Researcher: The target is a nucleoside 2-deoxyribosyltransferase domain-containing protein from Bacteroidota, possibly just one domain of it, and the binder is a nanobody. Both chains are numbered sequentially, without an antibody numbering scheme.

Target: MTAEKALSGLNIFNLRRKDWDNSWTQSIDNEQFCEQVNWELDAMEKADIILLFLSGESKSPISMMELGLFADSGKLMVCCEAGFWRKGNIDIVCKRKGIPQFQILSDLTSAVISDLNSRVIR

Starting nanobody: EVQLVESGGGVVQPGGSLRLSCVASRIDFKDNGMAWYRQTPGNQRDWLATILSVGIISYADSVKGRFTVSRDNAKNTVYLQMNSLRPEDTALYYCRDQRHSYWGQGTLVTVSS

Predicted complex (target, then binder):
Amino acid sequence: MTAEKALSGLNIFNLRRKDWDNSWTQSIDNEQFCEQVNWELDAMEKADIILLFLSGESKSPISMMELGLFADSGKLMVCCEAGFWRKGNIDIVCKRKGIPQFQILSDLTSAVISDLNSRVIR
Amino acid sequence: EVQLVESGGGVVQPGGSLRLSCVASRIDFKDNGMAWYRQTPGNQRDWLATILSVGIISYADSVKGRFTVSRDNAKNTVYLQMNSLRPEDTALYYCRDQRHSYWGQGTLVTVSS
């Protein structure tokens, strides 16, 4: 995520992780892989906000699974670009769960920054 | 277990205003996102607005600029201020916390001349 430190105090979980580029064996028996996956899940559980970006050029099956895991968390904000191969499913789930959606990433980050500014005033 | 009680609905003329309230119990309200929906007979519930636990707010395009969501954590209450009401806003309005799949009874808003 290029939403820089202006998102003060927020943990951003928008993974640009490309699973096909992972050099580890992707198995629960692989200690490094297991530690990385648990670290990511723990980070999302501890985060104040989870920003989830789904590029129109990606399939992102792990991000889709994570959307489902955290759909009820009250912390998700989703940017799903036009052209994402399962945008219909994402849109329906987000609407059903009341998850805020944004068409472009800068709108999502602007919404977060605007909230931070208003909280600091009071 | 969790109870969500909507109120504030009524009959109003086009262009009028109403403020809906939703009181939540048995949840840690300040840590939950809250959302408003509405439903007309024979249709799915439409999402209107969400206020996240950290206070970030998002609106559906159909109500942006006319509806305002707010919350009062001390009263475990989320509000929906509805201005410039139109006949197509006539619906049963529901609130929902993002952690639960249950719906309350809702509060009816009728916009008619």

Where does it sit?

Modeller: On a hydrophobic patch formed by the target's Ile49, Met77 and Pro100, which CDR2 covers. Beside it, the framework and CDR3 hydrogen-bond to the target's backbone from Lys95 to Gly98. All structures and binding effects here are computed, not measured, and may be mistaken. Each trial is compared with the reference, the best design so far.

Researcher: The first trial puts isoleucine in place of the binder's Ala35, in CDR1, which only grazes the target's Gly98. What happens?

Modeller: It scores level with the reference and is not kept. Isoleucine packs against Gly98, but the binder's Tyr37 loses its hydrogen bond there, so the effects may cancel.

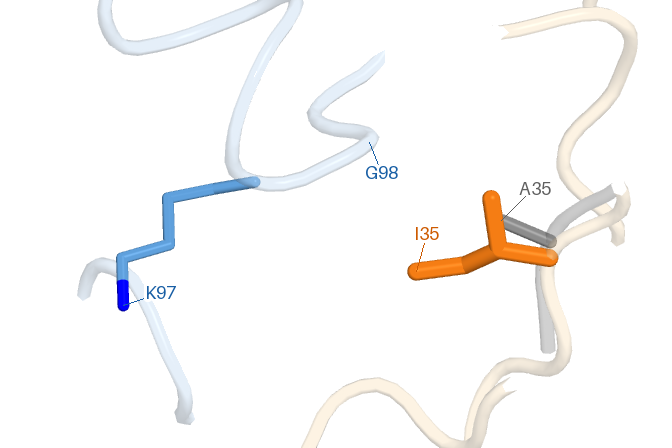
Isoleucine in place of Ala35 near Lys97 and Gly98, with the old side chain gray, the new one orange and target residues blue. The close-ups each come from a single predicted structure, whose polar contacts are dashed; the description keeps to bonds found in a majority of the models.

Researcher: What about tyrosine in place of Arg99, in CDR3, at the edge of the target's Asp72?

Modeller: That is expected to be a far weaker binder, with no reliable placement on the target. A positive charge may suit this acidic neighbour, though so faint a contact hardly explains the drop.

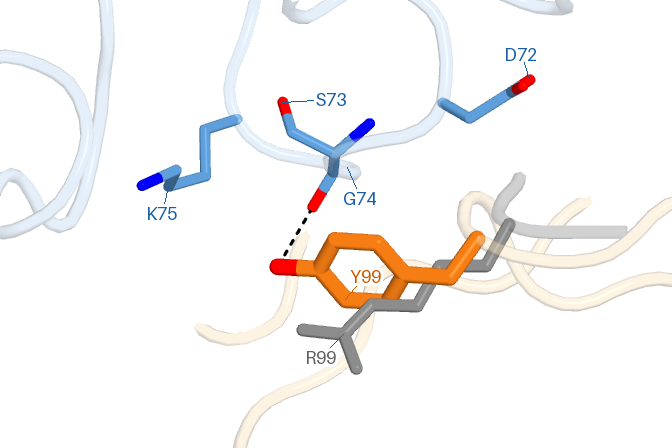
Tyrosine in place of Arg99, with target residues Asp72 to Lys75.

Researcher: Ile57, in CDR2, has no lasting contact with the target. And arginine in place of Ile57?

Modeller: It is predicted to boost binding and becomes the reference. Arginine forms a salt bridge with the target's Asp115 and a hydrogen bond with Ser118, apparently outweighing repulsion from nearby Arg119. The binder's Ser53 also gains hydrogen bonds to the target's Gly74, and Gly55 gains one to Arg119.

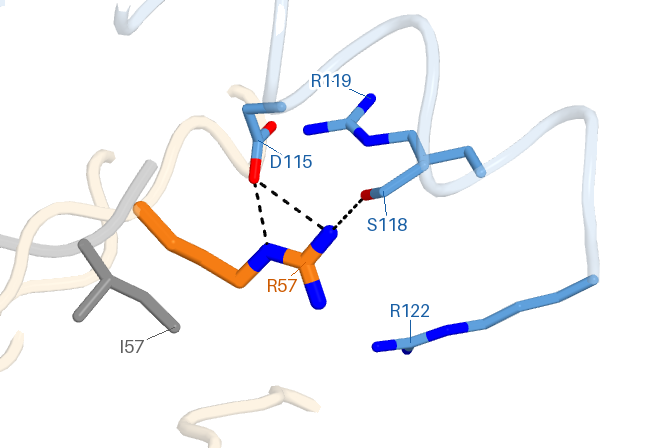
Arginine in place of Ile57, with the target's Asp115, Ser118, Arg119 and Arg122.

Researcher: Next door, how does alanine do in place of Ser58, which rests on the target's Pro100?

Modeller: It outperforms the reference in silico and is carried forward. The contact is unchanged, but a methyl group probably suits proline's nonpolar ring better than a hydroxyl does.

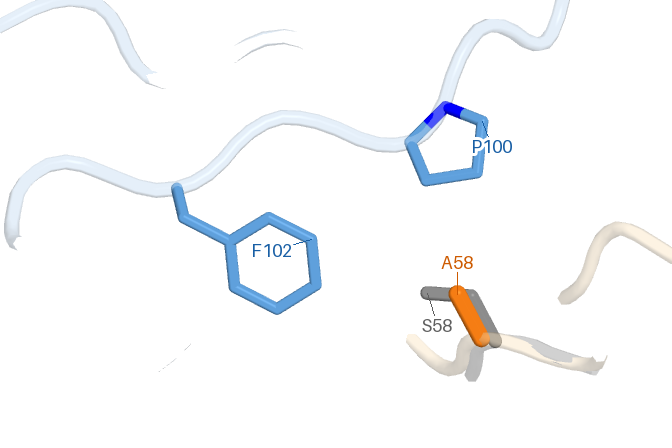
Alanine in place of Ser58, with the target's Pro100 and Phe102.

Researcher: And tyrosine in place of Gly55, in CDR2, which lightly contacts the target's Asp115 and Arg119?

Modeller: It scores far below the reference, and the complex has no dependable arrangement. There may be no room for a ring, or the loop may need backbone angles that favor glycine.

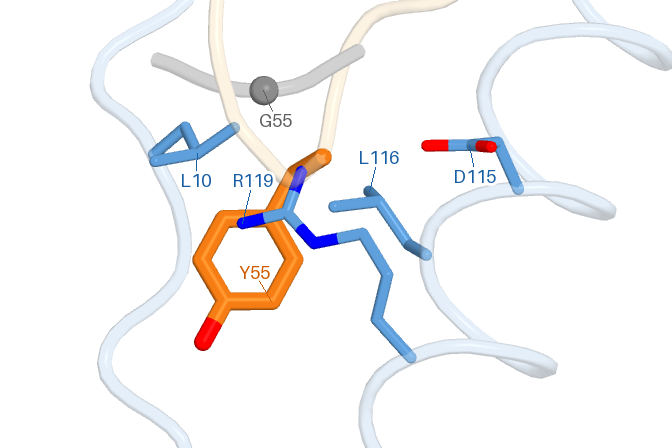
Tyrosine in place of Gly55, laid onto the earlier design's pose, with the target's Leu10, Asp115, Leu116 and Arg119.

Researcher: Leu52, also in CDR2, lies against the target's Gly74, Met77 and Pro100. What does serine in place of Leu52 do?

Modeller: It is predicted to diminish binding sharply, leaving the docking uncertain. A short polar side chain presumably cannot cover the hydrophobic patch as leucine does.

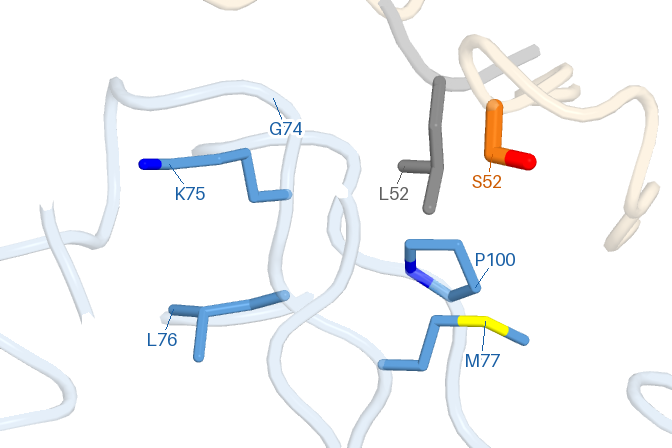
Serine in place of Leu52, with the target's Gly74 to Met77 and Pro100.

Researcher: One trial combines asparagine in place of Asp31, threonine in place of Asn32 and alanine in place of Val54. The first two, in CDR1, skim the target's Ser73 and Gly74. Val54 packs against its Leu10, Asp48 and Ile49, with a backbone hydrogen bond to Arg119. The result?

Modeller: This is expected to be a stronger binder, and all three mutations enter the reference. The CDR1 contacts stay faint, while Ala54 only brushes valine's former partners. The contacts do not explain the gain, and no single mutation can be credited.

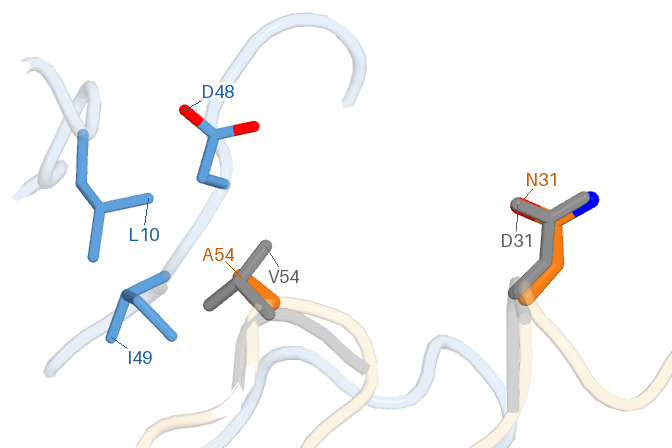
Alanine in place of Val54 and asparagine in place of Asp31, with the target's Leu10, Asp48 and Ile49.

Researcher: Gly55 now hydrogen-bonds through its backbone to the target's Arg119. What about alanine in place of Gly55?

Modeller: It underperforms in silico. The hydrogen bond survives, so the cost may be crowding or backbone strain from even one methyl group.

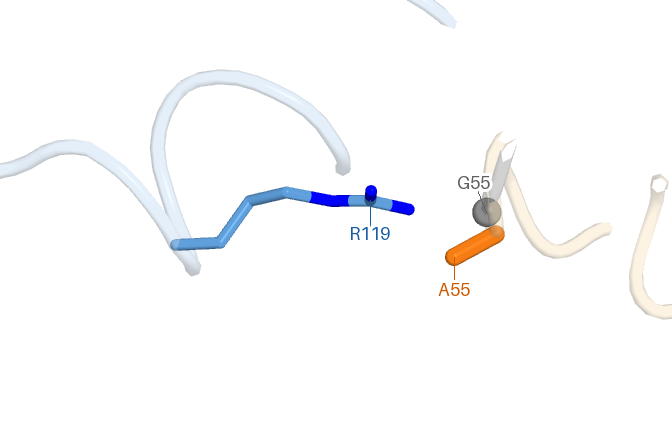
Alanine in place of Gly55, with the target's Arg119.

Researcher: And leucine in place of Arg57, which bonds to the target's Asp115 and Ser118?

Modeller: That scores far below the reference. Leucine hardly reaches Asp115, and losing the salt bridge and hydrogen bonds is the likely cause. Neighbouring packing shifts too, with the binder's Trp47 leaving the target's Pro100.

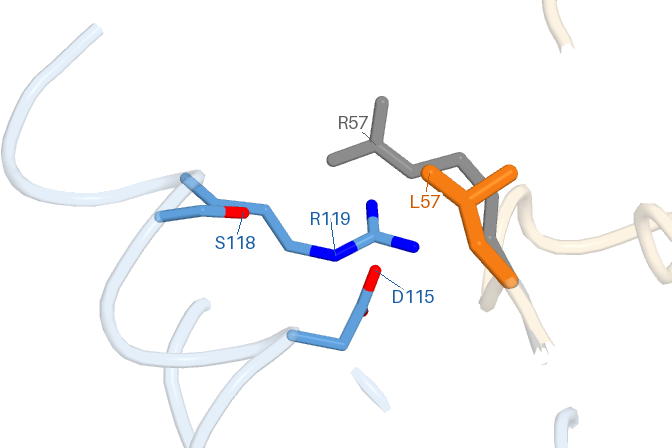
Leucine in place of Arg57, with the target's Asp115, Ser118 and Arg119.

Researcher: Take isoleucine in place of Leu52, tyrosine in place of Arg57 and proline in place of Arg99. The old residues respectively cover the hydrophobic patch, pair with the target's Asp115 and hydrogen-bond to its Asp72 backbone. How does that fare?

Modeller: A far weaker binder is expected, and no trustworthy complex emerges. Both positive charges go and the branching at 52 changes, but their shares cannot be separated.

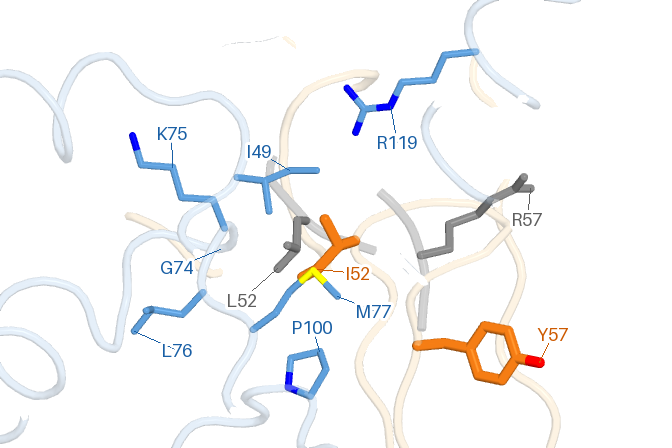
Isoleucine in place of Leu52 and tyrosine in place of Arg57, with target residues including Ile49, Met77, Pro100 and Arg119.

Researcher: What about isoleucine in place of Arg57, restoring the starting residue opposite the target's Asp115 and Ser118?

Modeller: The reversal is predicted to diminish binding. Isoleucine holds no stable contact, which again suggests that this polar spot favors arginine. The contacts do not show why leucine costs more.

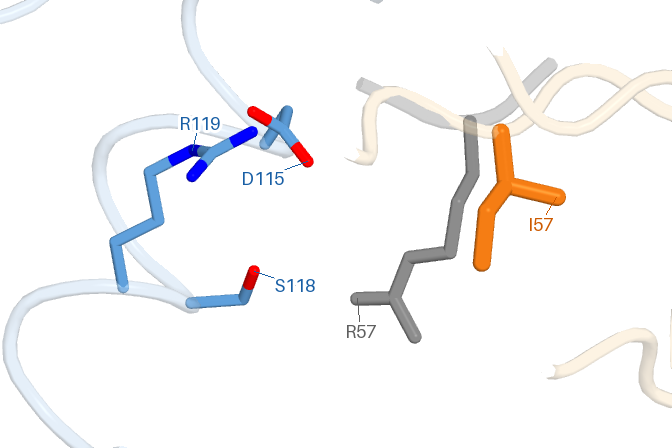
Isoleucine in place of Arg57, with the target's Asp115, Ser118 and Arg119.

Researcher: Now lysine in place of Gly33, valine in place of Ala58 and lysine in place of Arg96. Gly33, in CDR1, grazes the target's Gly74, and Ala58 sits on its Pro100. The binder's Arg96, in CDR3, hydrogen-bonds to the backbone of the target's own Arg96. What follows?

Modeller: The combination underperforms badly in silico. Lys33 reaches the target's Gly74, Lys97 and Gly98, and Val58 adds its Phe102. However, Lys96 loses contact, and the binder's Tyr37 loses its hydrogen bonds to the target's backbone. Those losses probably dominate, though no one mutation can be blamed.

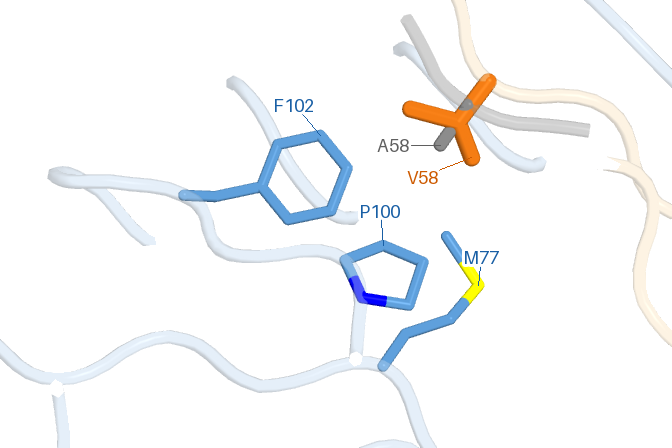
Valine in place of Ala58, with the target's Met77, Pro100 and Phe102.

Researcher: What about isoleucine in place of Thr50, glutamate in place of Ser53 and glutamate in place of Arg99? The old residues hydrogen-bond to the target's backbone at Gly98, Gly74 and Asp72 respectively, and Thr50 also touches its Pro100.

Modeller: Together they are predicted to diminish binding severely, with no convincing fit. Losing threonine's hydroxyl could contribute, as could bringing negative charges near the target's Asp48 and Asp72.

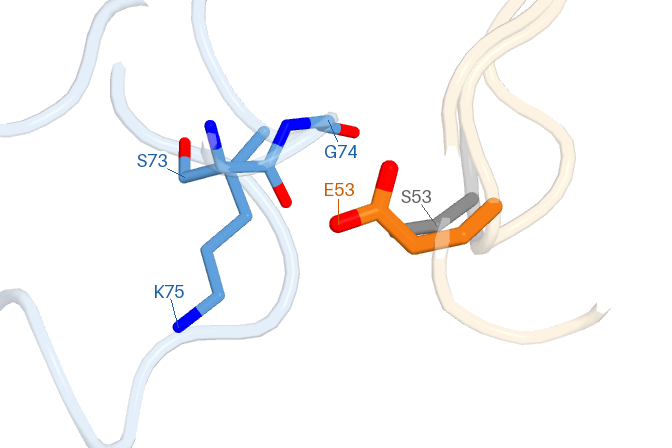
Glutamate in place of Ser53, laid onto the earlier design's pose, with the target's Ser73, Gly74 and Lys75.

Researcher: Ile56, in CDR2, nestles against the target's Leu10, Ile49, Met77 and Leu116. And valine in place of Ile56?

Modeller: It scores about the same, so isoleucine stays. Valine loses Leu10 and Leu116 but retains Ile49 and Met77, which may be the contacts that matter more.

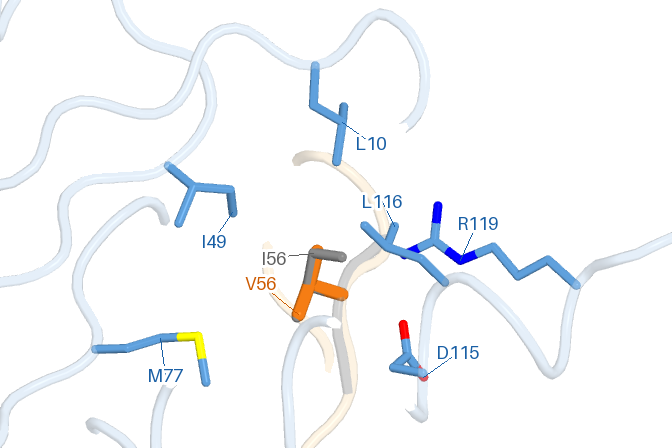
Valine in place of Ile56, with target residues including Leu10, Ile49, Met77 and Leu116.

Researcher: How about threonine in place of Gly55, with its backbone bond to the target's Arg119?

Modeller: That is expected to be a much weaker binder, with its position unresolved. Alongside alanine and tyrosine, it suggests that any side chain is costly here, and larger ones more so.

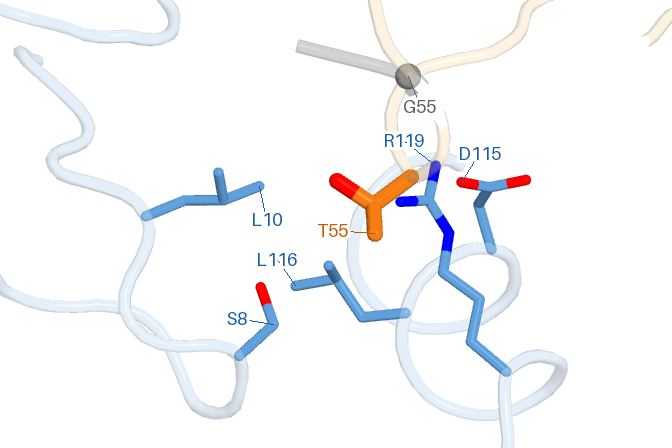
Threonine in place of Gly55, laid onto the earlier design's pose, with target residues including Leu10, Asp115, Leu116 and Arg119.

Researcher: Consider asparagine in place of Thr32, proline in place of Arg57 and serine in place of Ala58. The old residues respectively skim the target's Gly74, bond to its Asp115 and Ser118, and rest on its Pro100. What happens?

Modeller: The design scores below the reference. Asn32 makes no consistent contact, Ser58 still meets Pro100, and Pro57 touches Asp115 without bonding to it. Earlier trials make both 57 and 58 plausible causes.

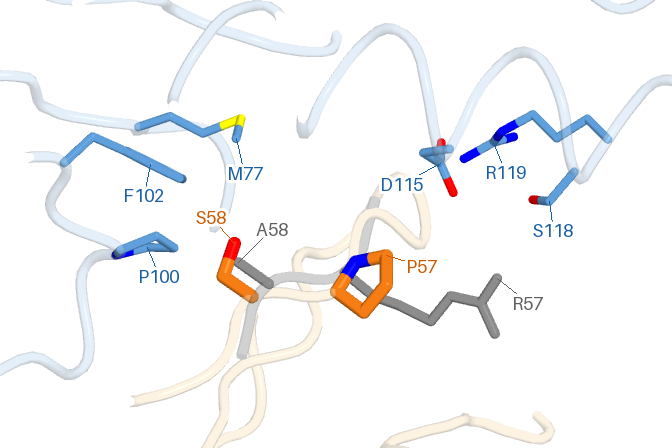
Proline in place of Arg57 and serine in place of Ala58, with target residues including Pro100, Asp115 and Ser118.

Researcher: And tyrosine in place of Ser53, which hydrogen-bonds to the target's Gly74 backbone?

Modeller: Predicted binding hardly changes, and serine stays. Tyrosine keeps the backbone-to-backbone bond, hydrogen-bonds to the target's Asp48 and packs against Asp48 and Lys75. These gains may just offset the loss of serine's other bond and of the contact between the binder's Leu52 and the target's Ile49.

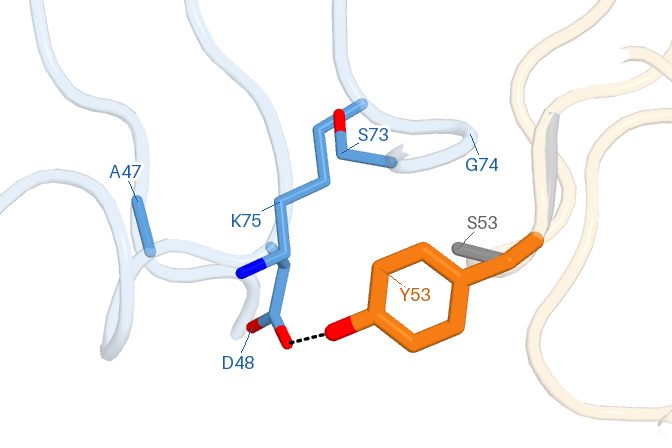
Tyrosine in place of Ser53, with target residues including Asp48, Gly74 and Lys75.

Researcher: What about aspartate in place of Asn31, on the fringe of the target's Ser73?

Modeller: It ties with the reference in silico and is not adopted. The contact remains marginal, suggesting that the earlier triple mutation owed its gain to position 32, position 54 or both.

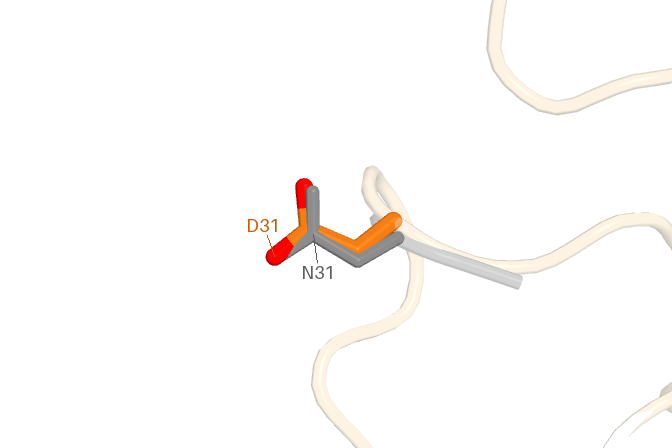
Aspartate in place of Asn31, with no target residue close enough to be drawn.

Researcher: Which design is best overall?

Modeller: The one carrying Asn31, Thr32, Ala54, Arg57 and Ala58. It scores far above the starting nanobody, and its interface is predicted with confidence.

Final nanobody: EVQLVESGGGVVQPGGSLRLSCVASRIDFKNTGMAWYRQTPGNQRDWLATILSAGIRAYADSVKGRFTVSRDNAKNTVYLQMNSLRPEDTALYYCRDQRHSYWGQGTLVTVSS

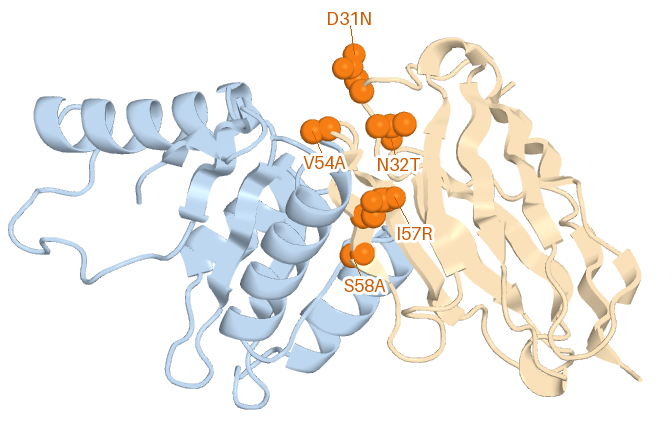
The whole final complex, with the target pale blue, the binder pale orange and side chains that differ from the start as orange spheres.

Researcher: So what does this target want from a binder?

Modeller: The predictions favor a CDR2 that covers the target's Ile49, Met77 and Pro100 with leucine at 52, isoleucine or valine at 56 and alanine at 58. They also favor glycine at 55, arginine at 57 facing the target's Asp115 and Ser118, and arginine at 99 beside its Asp72. The binder's Tyr37, Thr50, Arg96 and Gln98 hydrogen-bond to the target's backbone from Lys95 to Gly98 and look worth preserving, though none is tested alone. Positions 31, 35 and 53 appear to tolerate some change. The predictions argue against a side chain at 55, a small polar residue at 52, a hydrophobic one at 57, and extra packing that costs backbone hydrogen bonds.